# Chemistry of a Helical Surface on the Kelch-like Protein 13 BTB Domain

## A mixed surface and a starting antibody

The site on human Kelch-like protein 13 (BTB domain) poses a mixed problem: greasy and aromatic side chains lie among acidic and basic ones, so a binder must bury the former without leaving the latter's charges unanswered. The binder is an antibody Fv with a heavy chain (HC) and a light chain (LC). Complexes and rankings alike are computed, so every binding effect described here, however plausible, is only a prediction.

Target sequence: CDVTLMPGDTDDAFPVHRVMMASASDYFKAMFTGGMKEQDLMCIKLHGVSKVGLRKIIDFIYTAKLSLNM

Starting design: VH: EVQLVQSGAEVKKPGESLKISCQAFGYTFDLAFYEWIRQMPGQGLEWIGLIFPGLSKTNYNENFKGQATLSADKSSSTAYLQWSSLKASDTAMYFCARLGFDFETLEPRQYWGQGTMVTVSS VL: DVVMTQTPLSLPVTPGEPASISCTSGQSLLYSGRFNQLHWYLQKPGQSPKLLIYKASNRFSGVPDRFSGSGSGTDFTLKISRVEAEDVGVYFCSQRLQNPYTFGQGTKLEIK

The predicted pose of the binder on its target:
């Protein structure tokens, strides 16, 4: 793990791999790449994101669930 | 439903500067990236860059160094593209696009504005 | 810049018949052995581009299941199983592997 995501509604910490998140999501890819200063962040607070929502995202990405169709 | 509204068409002369706006609705402004893409007449699309207002993060197409500046005003939920010293070859439709993520349904949230036509002629 | 090449550039199709568009990148778009950083957009006449397929094969919300994407690495295909009149427009493939993000030249689909 090389970055920690935190939900906006709790102080829970979700350690993740930048590469795993970025590979599955353009959103996280944009967040973790480009801009030299952004690459130094070790912990990112996701204001407006719930603990439940963040857990679901991480579970989907690490199990490759993002390939599901409509 | 309309989620991004861009400023109106502009007619410019070479050497003038451009500032166009993109006002956002329907998604938390600070949780999305705002991208700018242009489409030149009879040509494809060129990515200009993106801004994340939540962290004041910008990332620019290296081919446009010194020409494009991206900014955002959180209080009005508006992203801006500034382009310095316009040339006739900068004549294009300029789009803003929102790159977001639906943290509950786990789907990408993407939306393109209507475009701003910029004509640069001598 | 990663060059994205589409074929064909013009695609006249009879309604009800299948259509296929090819996109080739100048380098592999497979990121970390997991997902291809390749997307498809449709720009209908007089409209802005809209996301159609993301990560090579995933349909965006609201996209009909007659659209499908496939491929990996450098070669990708968008297929429409039965073309309808509303499918008219210009289709673009795009890579988001690296800065600058780049697009193919576009494929204009028309009803003949």
């Amino acid at each position: 793990c090389d970055v920690t995501l935190m939900p906006g509604d709790t102080d829970d910490a979700f350690p993740v791999h930048r590469v795993m998140m970025a590979s599955a999501s353009d959103y996280f890819k944009a967040m973790f790449t480009g801009g030299m200063k952004e690459q130094d962040l070790m912990c990112i607070k996701l204001h407006g994101v719930s603990k439940v929502g963040l857990r679901k995202i991480i579970d989907f990405i690490y199990t490759a669930k993002l390939s599901l169709n409509m | 439903e309309v989620q991004l509204v861009q400023s109106g068409a502009e007619v410019k002369k070479p050497g003038e500067s451009l500032k166009i706006s993109c006002q956002a609705f329907g998604y938390t402004f600070d949780l999305a990236f705002y991208e700018w893409i242009r489409q030149m007449p009879g040509q494809g699309l060129e990515w200009i860059g993106l801004i994340f207002p939540g962290l004041s993060k910008t990332n620019y197409n290296e081919n446009f160094k010194g020409q494009a500046t991206l900014s955002a005003d959180k209080s009005s939920s508006t992203a801006y593209l500034q382009w310095s010293s316009l040339k006739a070859s900068d004549t294009a439709m300029y789009f803003c696009a929102r790159l977001g993520f639906d943290f509950e349904t786990l789907e990408p949230r993407q939306y393109w504005g209507q475009g701003t036509m910029v004509t640069v002629s001598s | 810049d990663v060059v994205m090449t589409q074929t064909p550039l013009s695609l006249p199709v009879t309604p009800g018949e299948p259509a296929s568009i090819s996109c080739t990148s100048g380098q592999s778009l497979l990121y970390s052995g997991r997902f291809n950083q390749l997307h498809w957009y449709l720009q209908k006449p007089g409209q802005s581009p809209k996301l159609l397929i993301y990560k090579a094969s995933n349909r965006f919300s609201g996209v009909p299941d007659r659209f499908s994407g496939s491929g990996s690495g450098t070669d990708f295909t968008l297929k429409i199983s039965r073309v309808e009149a509303e499918d008219v427009g210009v289709y673009f493939c795009s890579q988001r592997l690296q800065n600058p993000y780049t697009f193919g030249q576009g494929t204009k689909l028309e009803i003949k």

Residues are numbered sequentially along each chain. Binder residues carry the label HC or LC; those without it belong to the target. In the starting model, HC aromatic and aliphatic side chains cover Tyr27, Met31, Ile57 and Phe60, while the LC meets Ser23, Asp26 and Lys29. Each candidate below is compared with the current lead, at first the starting design.

## The light-chain edge and the heavy-chain loops

The first candidate carries LC Gln37Leu, in CDR-L1. It is inferior by the score, and the starting design stays the lead. LC Gln37 hydrogen-bonds through its side chain to the backbone of Ser23 and packs against Lys29. Leucine cannot make that hydrogen bond, a possible cost here; the variant's own pose is too uncertain to read.

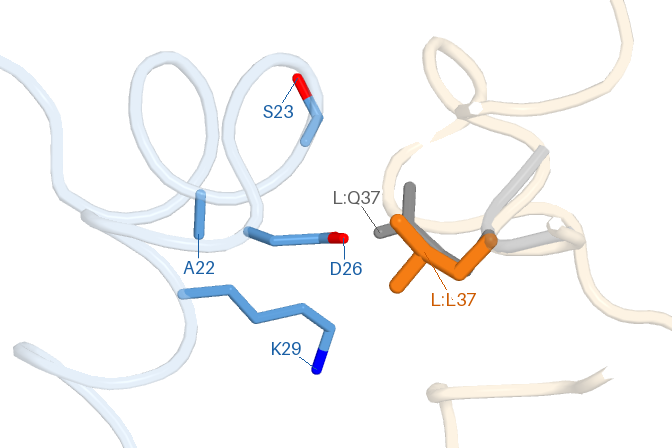
LC Gln37Leu near target Ala22, Ser23, Asp26 and Lys29, with the old side chain gray, the new one orange and the target blue. Throughout, dashed lines are the polar contacts of just the one model drawn; a bond that most other predictions lack is treated as absent in the text.

The next candidate combines HC Phe103Trp + LC His39Tyr, in CDR-H3 and CDR-L1. Predicted affinity decreases, and the lead is retained. HC Phe103 packs on Tyr27, Val49 and Ile57; LC His39 hydrogen-bonds to Asp26. Tryptophan's extra bulk may be hard to accommodate, but the model gives no dependable new contacts and the pair cannot be separated.

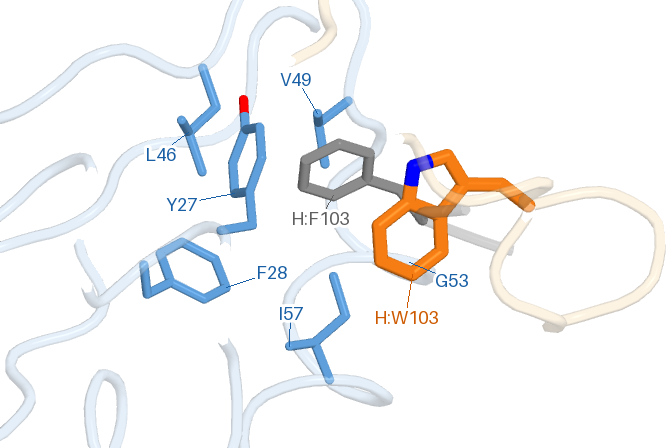
HC Phe103Trp with target Tyr27, Phe28, Leu46, Val49, Gly53 and Ile57.

HC Leu106Gly, also in CDR-H3, is tested alone. This candidate is expected to be a weaker binder and is set aside. HC Leu106 covers Ile57 and Phe60, and glycine has no side chain to replace that hydrophobic contact, which probably accounts for the loss.

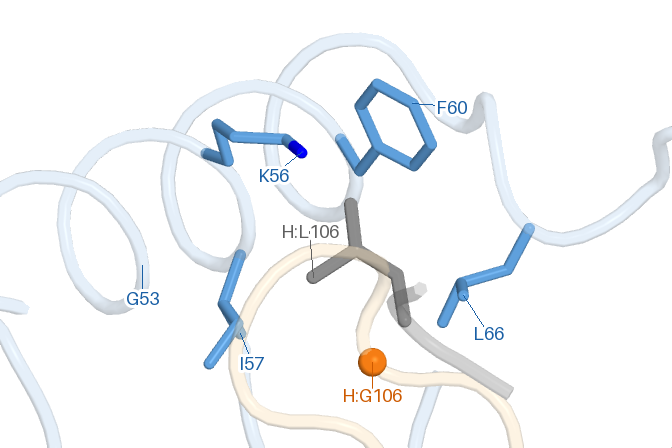
HC Leu106Gly with target Gly53, Lys56, Ile57, Phe60 and Leu66.

LC Asn58Val falls in CDR-L2. By the score this candidate is inferior, so the lead does not change. LC Asn58 makes only marginal contact with Leu66 and Ser67, and the variant has no reliable pose. The contacts do not explain the result.

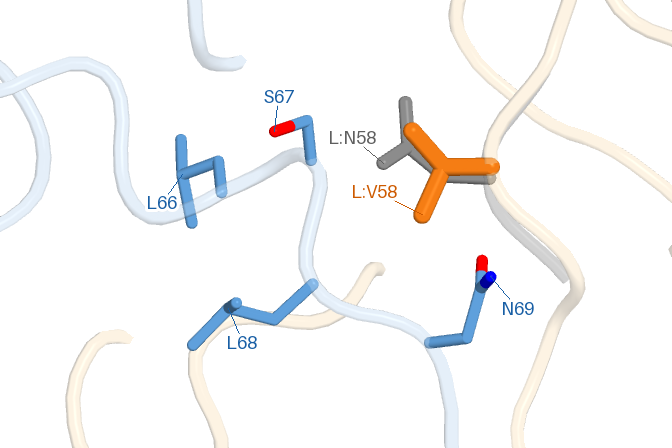
LC Asn58Val with target Leu66, Ser67, Leu68 and Asn69.

In CDR-H2, HC Leu50Thr gives a candidate with lower predicted affinity, and the lead stands. HC Leu50 only grazes Ala30. Threonine is smaller and more polar, but so slight a contact offers little explanation.

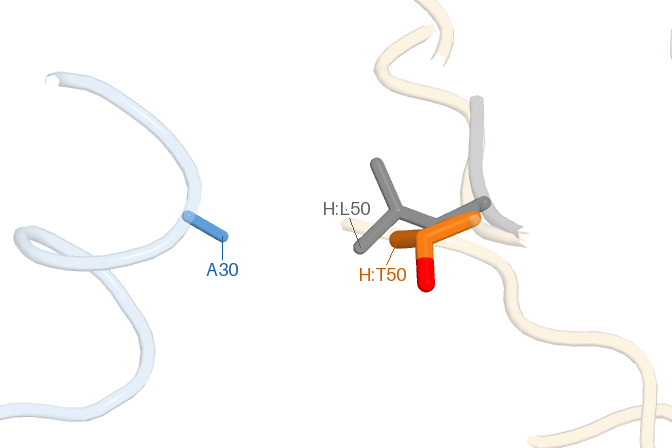
HC Leu50Thr with target Ala30.

HC Lys57Glu reverses a charge in the same loop. The candidate is expected to be a weaker binder and is not adopted. HC Lys57 packs against Met31 and Glu38, and its side chain hydrogen-bonds to the backbone of Thr33 and Gly34. Glutamate would bring a negative charge towards acidic Glu38, a likely source of repulsion.

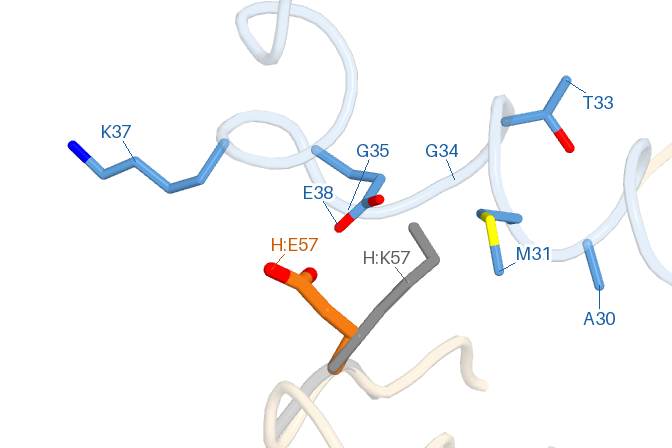
HC Lys57Glu with target Ala30, Met31, Thr33, Gly34, Gly35, Lys37 and Glu38.

## The CDR-H1 approach to Tyr27

HC Leu31Thr + HC Gly100Thr alters CDR-H1 and CDR-H3 together. The candidate is inferior by the score, leaving the starting design in place. HC Leu31 packs on His47 and Gly48 and forms a backbone hydrogen bond to Tyr27, which HC Gly100 only just reaches. Threonine offers less hydrophobic surface than leucine, a plausible cost at position 31, but neither mutation is isolated.

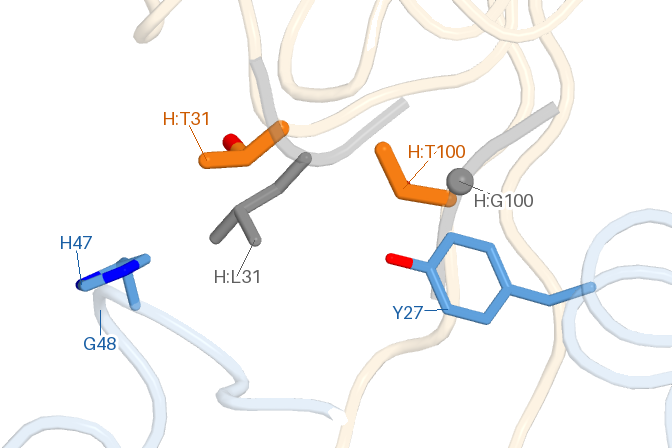
HC Leu31Thr and HC Gly100Thr with target Tyr27, His47 and Gly48.

HC Phe29Tyr adds one hydroxyl group in CDR-H1. Predicted affinity increases, and this candidate becomes the current lead. Neither side chain has a steady target contact. Around it, HC Leu31 gains packing on Tyr27 and Leu46 and HC Leu50 on Ala30, while HC Leu31 leaves Gly48, HC Phe33 leaves Met31 and HC Leu99 leaves Asp26. This mixed exchange does not clearly explain the gain.

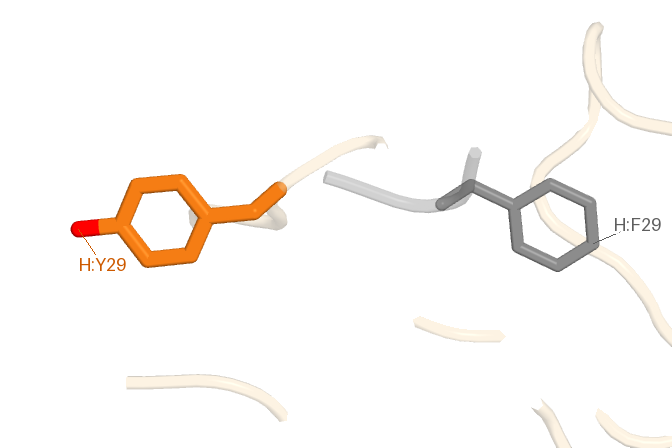
HC Phe29Tyr, with no target residue close enough to be drawn.

## The acidic patch at Asp26

LC Tyr54Glu + LC Lys55Val changes a framework residue and its neighbour in CDR-L2. Predicted affinity is essentially unchanged, and the lead is kept. LC Lys55 forms a salt bridge with Asp26 and packs on Ala24; LC Val55 makes only faint contact with Ser23 and Ala24. LC Tyr54 skims Met70, whereas LC Glu54 skims Ala24, Ser25 and Asp26. LC Arg96 now forms a salt bridge with Asp26, which may offset the lost lysine charge.

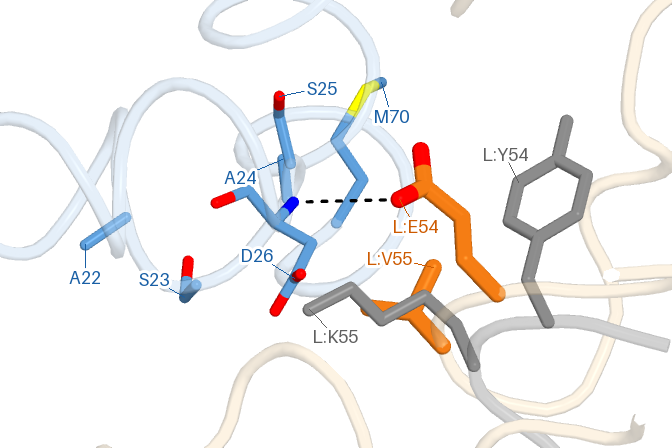
LC Lys55Val and LC Tyr54Glu with target Ala22, Ser23, Ala24, Ser25, Asp26 and Met70.

HC Leu55Ile + HC Phe103Ile + HC Pro108Glu spans CDR-H2 and CDR-H3. The candidate is superior by a large margin in the score and becomes the current lead. HC Glu108 replaces a proline that had no steady contact: its side chain hydrogen-bonds to Ser25 and to the backbone of Asp26 and Tyr27, despite the like charge of Asp26 nearby. HC Ile103 gives up packing on Tyr27, Phe28, Val49 and Ile57 for slight contact with Gly53, and HC Ile55 loses Met31. The pose also shifts, with HC Asn59 now hydrogen-bonding to the backbone of Ala30. The new polar contacts of HC Glu108 are a plausible source of the gain, but the three mutations are not separated.

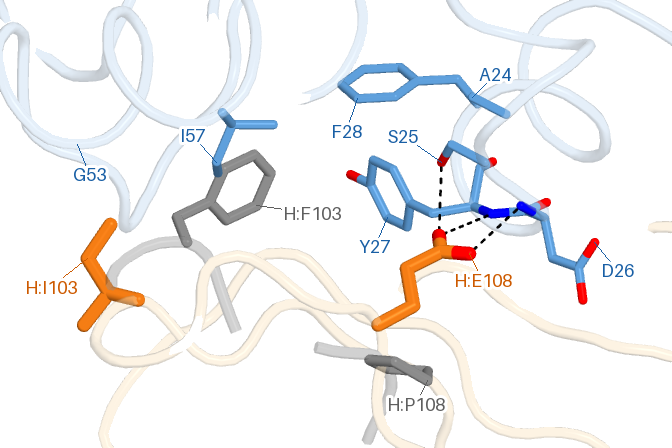
HC Phe103Ile and HC Pro108Glu with target Ala24, Ser25, Asp26, Tyr27, Phe28, Gly53 and Ile57.

## Aromatic and polar contacts across both chains

HC Phe52His + LC Phe35Leu touches CDR-H2 and CDR-L1. This candidate is expected to be a weaker binder, and the lead remains. HC His52 keeps the packing of HC Phe52 on Tyr27, Ala30 and Met31 and adds a hydrogen bond to the backbone of Tyr27. LC Leu35 loses the phenylalanine's packing on Ser23, Ala24, Leu66 and Leu68, gaining a backbone hydrogen bond to Ser23; LC Arg34 also loses its hydrogen bonds. Reduced hydrophobic cover may contribute, but the pair leaves the cause open.

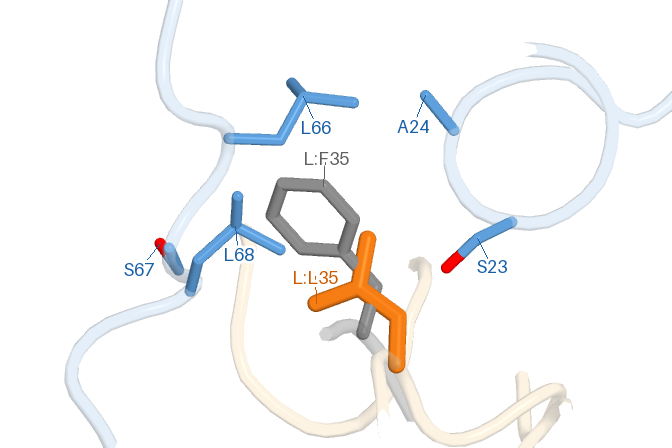
LC Phe35Leu with target Ser23, Ala24, Leu66, Ser67 and Leu68.

HC Leu106Gln + LC Arg34Tyr + LC Asn58Lys follows. Predicted affinity decreases, and the candidate is dropped. HC Gln106 still packs on Lys56 and Phe60, as leucine does. LC Tyr34 packs on Val19, Met20, Ser23 and Lys65 but lacks the arginine's hydrogen bonds to Ser23 and to the backbone of Met20 and Ile61. LC Lys58 merely brushes Ala64, in place of the asparagine's faint contact with Leu66. A polar side chain against Phe60 is one possible cost among several changes.

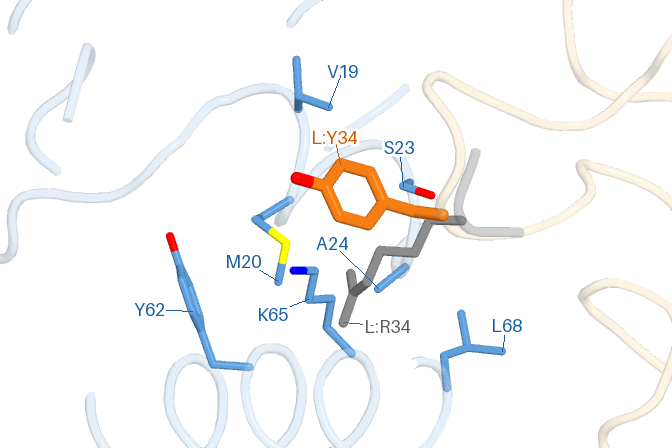
LC Arg34Tyr with target Val19, Met20, Ser23, Ala24, Tyr62, Lys65 and Leu68.

HC Glu107Arg + LC Gln37Leu + LC Leu97Trp leaves predicted affinity about level, so the lead is unchanged. HC Arg107 reaches Phe60, where glutamate has no steady contact. LC Leu37 keeps the packing on Lys29 but not the hydrogen bond to Ser23, and LC Trp97 preserves the backbone hydrogen bond to Lys29. Gains and losses may cancel, though the contacts cannot establish this.

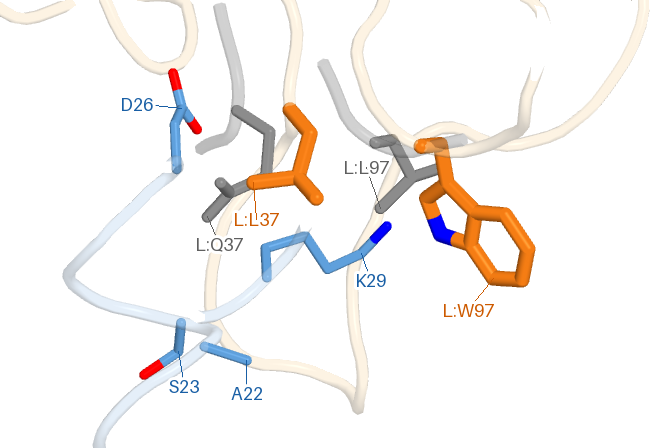
LC Gln37Leu and LC Leu97Trp with target Ala22, Ser23, Asp26 and Lys29.

HC Leu31Phe + LC Tyr31His alters the same position number in each chain. By the score the candidate is inferior, and it is not carried forward. HC Phe31 keeps the leucine's packing on Tyr27, Leu46 and Val49 and adds Phe28 and Ile57, so added contact does not guarantee a better prediction. LC His31 retains Ala22 and Ser23, gains a backbone hydrogen bond to Ser23, and loses Val19 and Lys29. The smaller ring's lost packing on Lys29 may matter, but the effects remain joined.

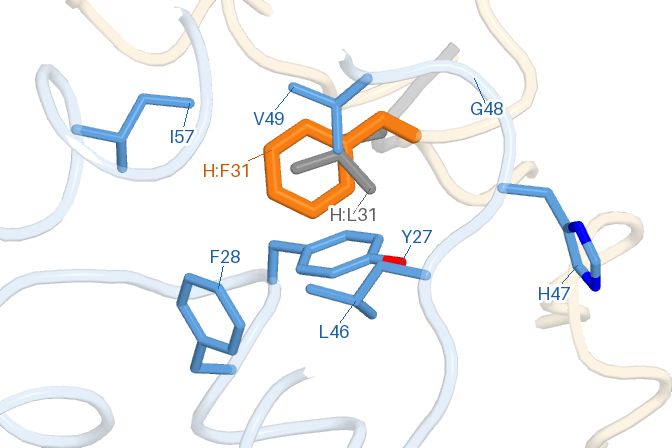
HC Leu31Phe with target Tyr27, Phe28, Leu46, His47, Gly48, Val49 and Ile57.

## Hydrophobic cover and the turn of CDR-H2

HC Leu106Ile + LC Ser32Trp + LC Phe35Leu produces a candidate of nearly equal predicted affinity; the lead holds. HC Ile106 retains packing on Lys56 and Phe60 and adds Ile57, while LC Trp32 turns a faint touch on Val19 into packing. LC Leu35 keeps Ser23 and Ala24 but loses Leu66 and Leu68, and the hydrogen bonds of LC Arg34 disappear. Preserved hydrophobic cover at HC 106 may help hold the balance.

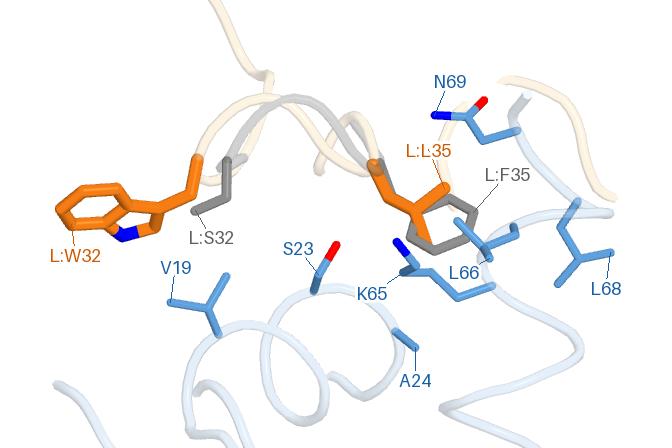
LC Phe35Leu and LC Ser32Trp with target Val19, Ser23, Ala24, Lys65, Leu66, Leu68 and Asn69.

HC Gly54Ala + LC Gln37Leu pairs CDR-H2 with CDR-L1. The candidate is superior by the score and becomes the current lead. HC Ala54 packs on Leu46 and makes a backbone-to-backbone hydrogen bond with His47, neither seen with glycine. LC Leu37 keeps Lys29 but loses the hydrogen bond to Ser23. As the pose shifts, HC Tyr29 packs on Gly53 and its side chain hydrogen-bonds to the backbone of Ser50 and Leu54. The alanine's small hydrophobic contact may help, though the pairing prevents firm credit.

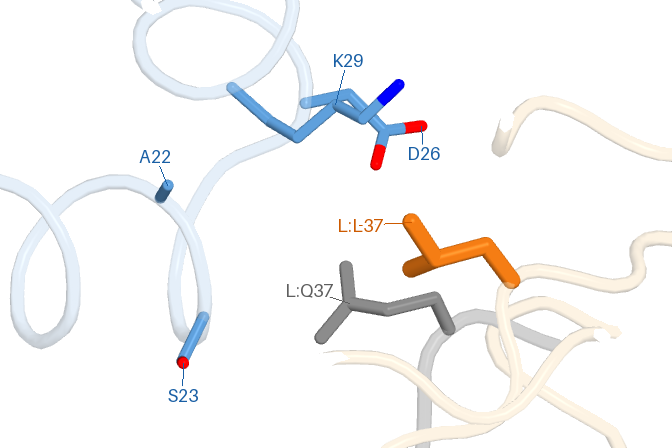
LC Gln37Leu with target Ala22, Ser23, Asp26 and Lys29.

## The assembled interface

This last lead is the best design overall, with a predicted improvement over the start that is large. It combines HC Phe29Tyr, HC Gly54Ala, HC Leu55Ile, HC Phe103Ile, HC Pro108Glu and LC Gln37Leu.

Final design: VH: EVQLVQSGAEVKKPGESLKISCQAFGYTYDLAFYEWIRQMPGQGLEWIGLIFPAISKTNYNENFKGQATLSADKSSSTAYLQWSSLKASDTAMYFCARLGFDIETLEERQYWGQGTMVTVSS VL: DVVMTQTPLSLPVTPGEPASISCTSGQSLLYSGRFNLLHWYLQKPGQSPKLLIYKASNRFSGVPDRFSGSGSGTDFTLKISRVEAEDVGVYFCSQRLQNPYTFGQGTKLEIK

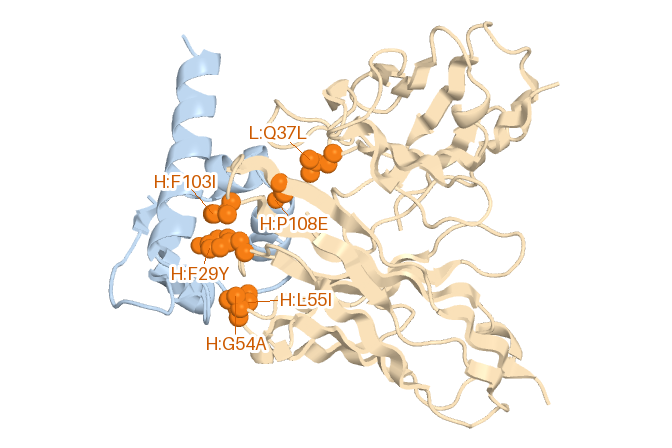
The whole final complex, with the target pale blue, the binder pale orange and the side chains that differ from the start shown as orange spheres.

## What this target wants from a binder

The predictions favor a hydrophobic HC centre. HC 106 should be leucine or perhaps isoleucine, facing Phe60: glycine alone is unfavorable, and glutamine appears only in a weaker combination. HC 31 is best left as leucine, since threonine and phenylalanine each occur in inferior pairs. Phenylalanine at HC 52 is the safer choice over histidine, again on paired evidence. At HC 103, isoleucine belongs to a much stronger combination and tryptophan to a weaker one, which hints against bulk.

Polar groups pay where they find partners. Tyrosine at HC 29 is favored on its own, and in the final model it reaches the backbone of Ser50 and Leu54. Lysine at HC 57 suits the backbone near Gly34; glutamate should be avoided there. Glutamate at HC 108 looks promising beside Ser25, although its benefit is not isolated. Asp26 appears to want a basic partner, which LC Lys55 or LC Arg96 can supply.

Other positions call for caution. LC Gln37Leu is unfavorable alone, neutral in one combination and part of a better one, so its value seems to depend on its surroundings. Alanine at HC 54 is promising but untested alone. HC Leu50 and LC Asn58 are best kept, even though their slight contacts do not show why.